The target was the bacterial [ribosomal protein bS18]-alanine N-acetyltransferase.

Target sequence: MIVPISKEKISEILEIEHESYSLPWSERMFLAEFENELGISFGYEVNGKLVGFIFAWMIFEDIHINNIAVAQAERRKGIGRKLLEHTFNEVRKKGVTKAMLEVRPSNKAALELYSQYGFKLMSVRKKYYTDTNEDALILIAELNR

Starting minibinder: MTKEERLKFATKALIILIEEYKKSKEPKDKALAIAIEIALKKVLKEAGGNKEVIDKIKKALNN

Computed backbone of the complex, before any changes:
Amino acid sequence: MIVPISKEKISEILEIEHESYSLPWSERMFLAEFENELGISFGYEVNGKLVGFIFAWMIFEDIHINNIAVAQAERRKGIGRKLLEHTFNEVRKKGVTKAMLEVRPSNKAALELYSQYGFKLMSVRKKYYTDTNEDALILIAELNR
Amino acid sequence: MTKEERLKFATKALIILIEEYKKSKEPKDKALAIAIEIALKKVLKEAGGNKEVIDKIKKALNN
């Protein structure tokens, strides 16, 4: 079940974040997102437990997806897809027409997901990720209906 | 909300994010740099020649 996400879920957010990323966001960064006027976020809950989330910024006609993660035990069940679809449906109502994000080339699961939603390469930031010196692929999608 | 009000709120939010990012000592906070840059380009485009918005952003970037 997709729900608005709240600060009360911060421990569950951090658990998912730390198992998902080698460079996880800090607690401070997640708490700041709840105070950010550009911010839009959704969680996926199973029996009241948070198992996935999406954090994005809505800026005029664009949405920038900053963080999306699904608990390892719940992966490959379409939760990431459902979070994306819900977010896109909600922001279309507010006039958003484009989505953007950054992704490592090595994150093949994310690339597969994003290609299903029409994300295409817009540009590359060389050696962006300091832990691996990977490039960041900047992807853009048109949010049609 | 009017176009001018949306611009003021977006500008304020971005300045706060820029300042927090610059103060961060965590490598993961740098992952937001691209998102901030893209948002900044959008805000500057919507601002046009609004000197107040531009000057606030320049101050935040130069700090």

Every structure and outcome here was computed, and no binding was measured.

## Variant 1

Lys28→Asp + Ile34→Met changed a binder loop residue lying against the target's Leu23, Pro24 and Trp25, and a second-helix residue nestled among its Glu102, Arg125, Tyr128 and Ile138. The variant underperformed the parent, the starting design, in silico. Its placement was uncertain, leaving no new contacts to interpret.

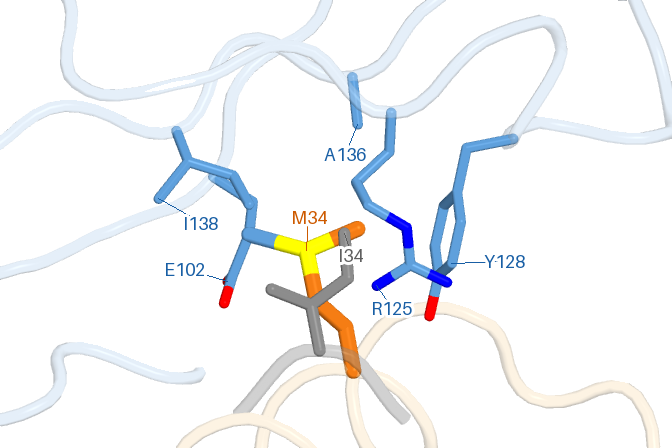
Ile34→Met near target Glu102, Arg125, Tyr128 and Ile138, with the old side chain gray, the new one orange and target residues blue. These views use one predicted model apiece and draw its polar contacts as dashes; the text goes by what most predictions agree on, which may be fewer bonds.

## Variant 2

The next substitutions were Ala35→Asp + Ala39→Tyr. Ala35 had rested on the target's Trp57 and His64, while Ala39 only grazed its Ile59. In silico, the pair underperformed by a wide margin. No reliable complex emerged; burying a carboxylate beside tryptophan or crowding in a tyrosine could each have been costly.

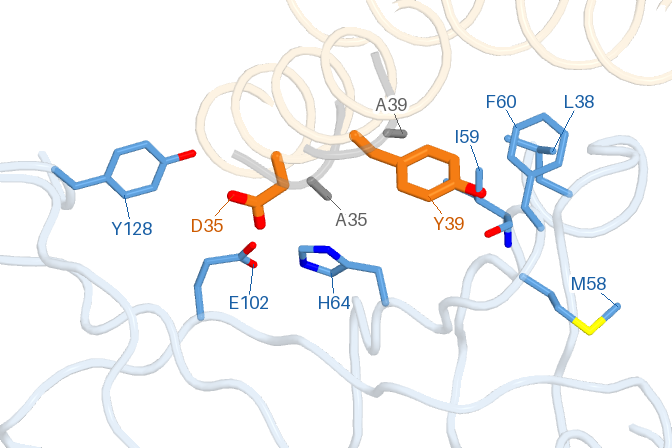
Ala35→Asp + Ala39→Tyr laid onto the parent's pose, near target Ile59, Phe60 and His64.

## Variant 3

Leu17→Val + Ala35→Arg altered a first-helix leucine touching the target's Asn36 and Trp57, and the alanine that shared Trp57. This variant underperformed and had no dependable pose. Valine may have reached too little of the target, or arginine may have overfilled the alanine's space.

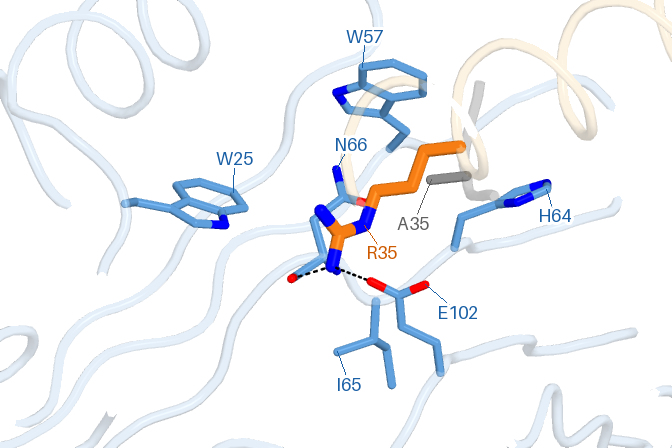
Ala35→Arg near target Trp57, His64 and Asn66.

## Variant 4

In Ala10→Ser + Leu17→Met, the old residues had contacted the target's Phe60 and its Asn36 and Trp57, respectively. The parent outperformed the variant, whose position on the target was unresolved. Both changes were chemically mild, suggesting that at least one site was sensitive to polarity or shape.

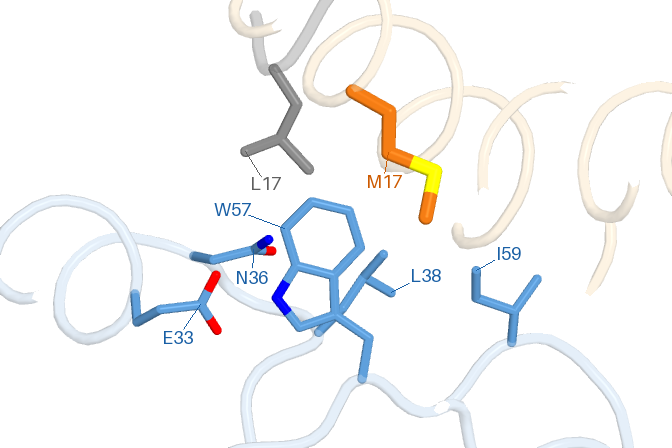
Leu17→Met near target Asn36, Leu38 and Trp57.

## Variant 5

Ile38→Leu + Lys42→Glu replaced residues touching the target's His64 and Met100, and its Ile59 and Phe60. The result underperformed heavily, with no trustworthy pose. Glutamate may have been repelled by the target's nearby Glu61 and Asp62, although leucine's altered branching could also have mattered.

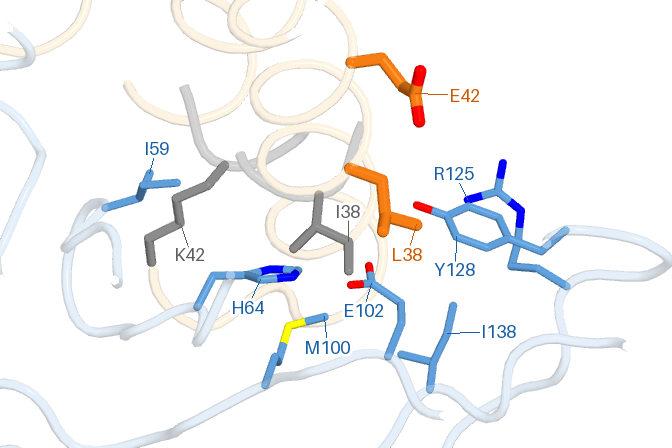
Ile38→Leu + Lys42→Glu, with target Ile59, His64 and Met100.

## Variant 6

Arg6→Ile + Ile34→Lys changed an arginine lying on the target's Phe60 and the isoleucine between its Tyr128 and Ile138. The variant greatly underperformed. It could not be placed reliably, perhaps because lysine brought positive charge into a partly nonpolar site beside the target's Arg125.

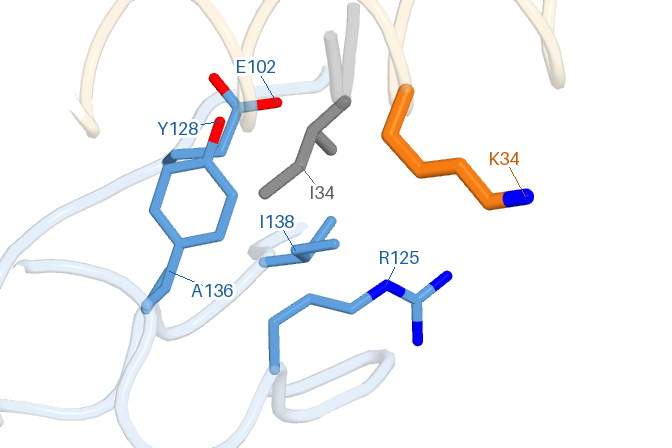
Ile34→Lys near target Glu102, Arg125, Tyr128 and Ile138.

## Variant 7

Before Leu17→Trp + Glu37→Tyr, the leucine touched the target's Asn36 and Trp57, and the binder's glutamate formed a salt bridge with target Arg125. The parent outperformed this variant by far. The modelled arrangement was uncertain, but tyrosine could not replace the charge pair, and tryptophan may have been too bulky.

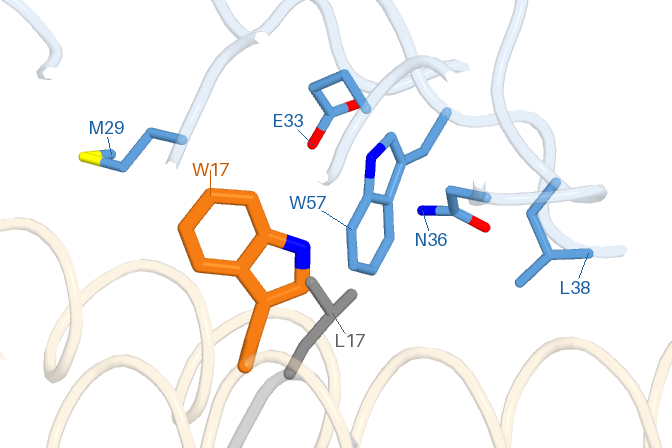
Leu17→Trp near target Asn36, Leu38 and Trp57.

## Variant 8

Lys30→Glu + Glu37→Lys reversed two binder charges. Lys30 had a backbone hydrogen bond with the target's Tyr128, and Glu37 paired with its Arg125. The variant underperformed sharply and lacked a credible pose. A backbone bond can survive a side-chain change, so turning attraction to Arg125 into repulsion seemed the likelier cause.

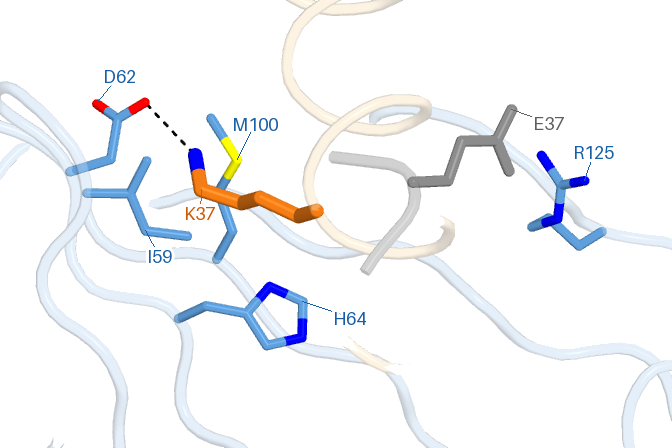
Glu37→Lys, with target Asp62, His64, Met100 and Arg125.

## Variant 9

Ala31→Thr + Glu46→Lys changed a loop alanine with a backbone hydrogen bond to the target's Tyr128, and a glutamate resting on its Phe60 close to its Glu61. In silico, the variant far outperformed the parent and took its place, carrying both substitutions forward.

Thr31 kept the backbone bond. Lys46 still lay on Phe60 but now formed a salt bridge with Glu61, which the binder's Lys42 also came to touch. Replacing repulsion with attraction plausibly explained the gain, though threonine's share was not isolated.

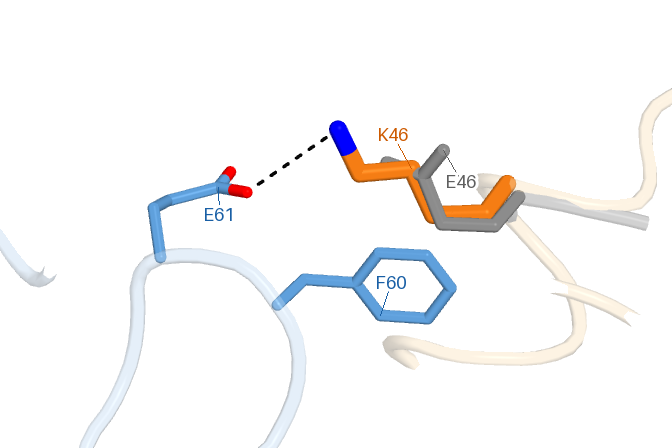
Glu46→Lys beside target Phe60 and Glu61.

## Variant 10

Ile34→Gly + Glu37→Arg acted on neighbors of the target's Arg125. Ile34 filled its usual site and, in this parent, made a backbone hydrogen bond with target Tyr128; Glu37 supplied the salt bridge. The variant underperformed severely, without a settled pose. Glycine probably left a cavity and loosened the helix, while arginine faced a like charge.

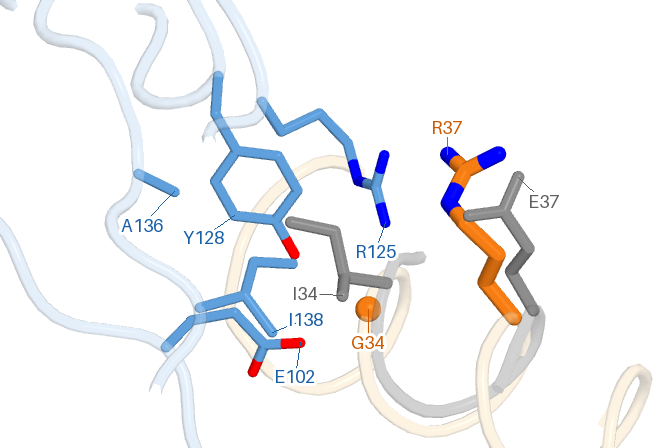
Ile34→Gly + Glu37→Arg near target Arg125, Tyr128 and Ile138.

## Variant 11

Ala13→Lys + Lys46→Arg replaced an alanine against the target's Leu38 and the lysine spanning its Phe60 and Glu61. The pair underperformed by a large margin, and no convincing complex was predicted. Since arginine retained the positive charge, forcing lysine into the small nonpolar contact at position 13 was the more suspect change.

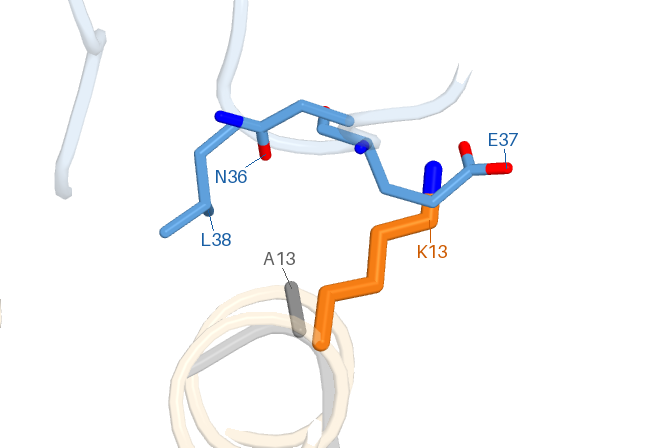
Ala13→Lys laid onto the parent's pose, near target Asn36, Glu37 and Leu38.

## Variant 12

Ile34→Leu + Ala35→Glu changed adjacent residues, one against the target's Glu102, Arg125, Tyr128 and Ile138, the other against its Trp57 and His64. The parent strongly outperformed the variant, whose placement remained unclear. A larger, charged residue at 35 again looked a poor fit, but leucine may have contributed.

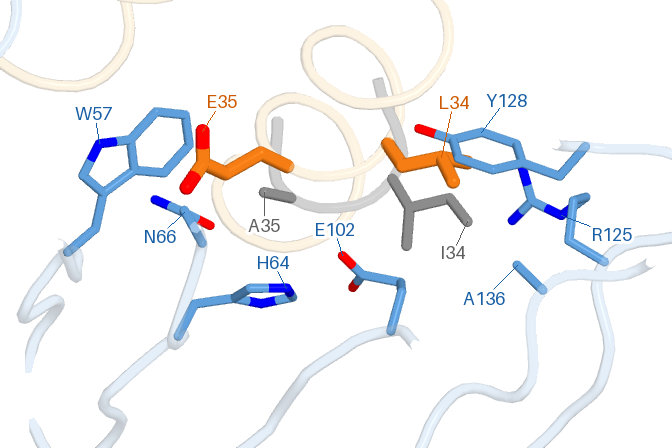
Ile34→Leu + Ala35→Glu laid onto the parent's pose, near target Trp57, His64 and Tyr128.

## Variant 13

In Phe9→Ile + Ala35→Val, the phenylalanine had touched the target's Glu37, and the alanine its Trp57 and His64. This variant underperformed.

Val35 kept both contacts, while Ile9 met target Phe60 instead. The binder's Arg6 and Lys12 gained salt bridges to target Glu61 and Glu37, and its Lys28 touched Trp25. However, binder Leu32 lost the target's Trp25 and Asn66, and Lys42 lost Glu61. Valine's extra bulk or the missing aromatic ring may have shifted the fit at a cost the new salt bridges could not repay.

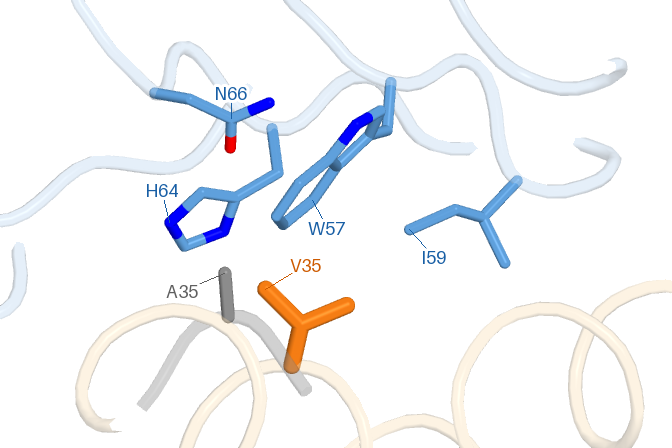
Ala35→Val near target Trp57, Ile59, His64 and Asn66.

## Variant 14

Lys8→Glu + Ile38→Phe combined a position with no lasting target contact and one touching the target's His64 and Met100. The variant outperformed in silico and became the parent, with both substitutions retained.

Phe38 kept those contacts and reached target Met122 and Ile138 as well, although the binder's Lys42 no longer packed against Glu61. Glu8 stayed clear of the target. The ring's fuller coverage of a hydrophobic patch was the likely benefit, though an indirect effect of Glu8 could not be excluded.

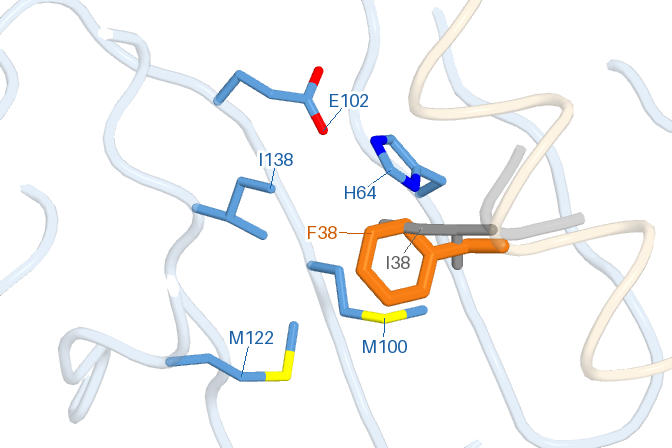
Ile38→Phe among target His64, Met100, Met122 and Ile138.

## Variant 15

Asp29→Asn + Ile34→Met came next. In this parent, Asp29 lay along the target's Tyr128, Tyr129 and Thr130, hydrogen-bonding to Thr130's backbone and side chain. Ile34 still touched target Glu102, Arg125, Tyr128 and Ile138. The variant underperformed markedly.

Met34 kept the same partners, but Asn29 left its loop contacts and hydrogen-bonded to target Trp25. The carboxylate may have anchored the binder's loop better than an amide could, though methionine was not tested alone.

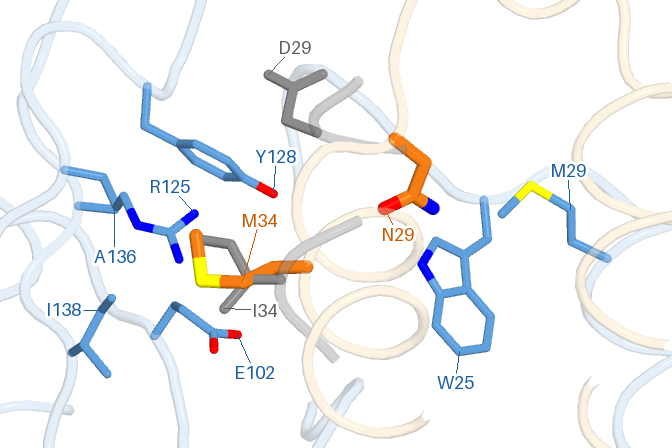
Ile34→Met + Asp29→Asn, with target Trp25, Arg125, Tyr128 and Ile138.

## Variant 16

Lys28→Asp + Ile34→Met repeated an earlier pair on the current parent, where Lys28 lay against the target's Tyr128 and shared a backbone hydrogen bond with it. Ile34 occupied the same site as before. In silico, the variant underperformed by a wide margin.

Asp28 left Tyr128, hydrogen-bonding to the backbone of target Ser26 and touching its Met29, while Met34 again kept its partners. Displacement of the loop was a plausible cause, but a subtler penalty from methionine remained possible.

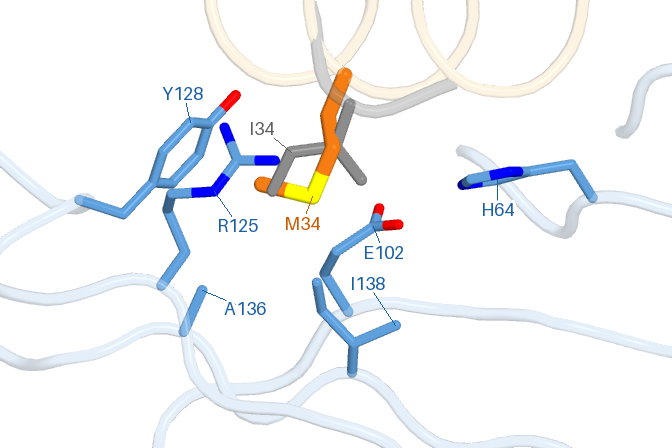
Ile34→Met near target Glu102, Arg125, Tyr128 and Ile138.

## What the predictions favored

The best design was variant 14, carrying Lys8→Glu + Ala31→Thr + Ile38→Phe + Glu46→Lys. It far outperformed the starting design in silico, and its interface was predicted with confidence.

Best sequence: MTKEERLEFATKALIILIEEYKKSKEPKDKTLAIAIEFALKKVLKKAGGNKEVIDKIKKALNN

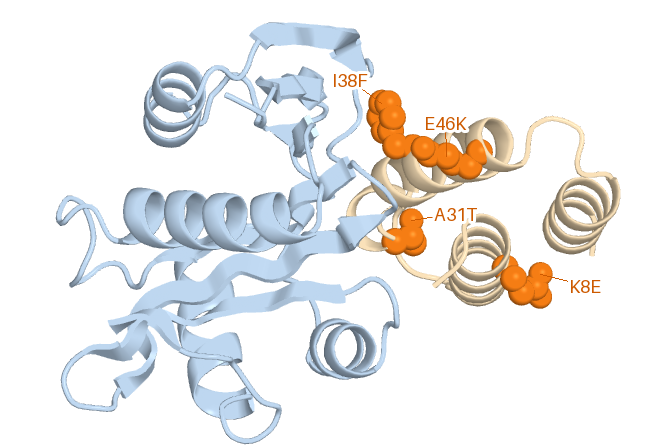
The whole final complex, with the target pale blue, the binder pale orange and side chains that differ from the start as orange spheres.

The predictions favored a closely fitted nonpolar face on the binder's second helix: isoleucine at 34 against target Tyr128 and Ile138, alanine at 35 against Trp57 and His64, and phenylalanine at 38 over Met100, Met122 and Ile138. On the first helix, they favored keeping Leu17 against target Trp57 and small residues at 10 and 13, facing Phe60 and Leu38.

Around this core, the models preferred complementary charges, with binder Glu37 opposite target Arg125 and lysines at 42 and 46 near the acidic Glu61 and Asp62. They also favored Lys28 and Asp29 holding the binder's loop against the target's Tyr128 to Thr130 stretch.

The changes to avoid, by these predictions, were added bulk or charge at 13 and 35, replacement of Leu17 or Ile34, loss of the acid at 37, acids at 42 or 46, and displacement of the loop. Because every substitution came paired with another, these preferences remained inferences about individual positions.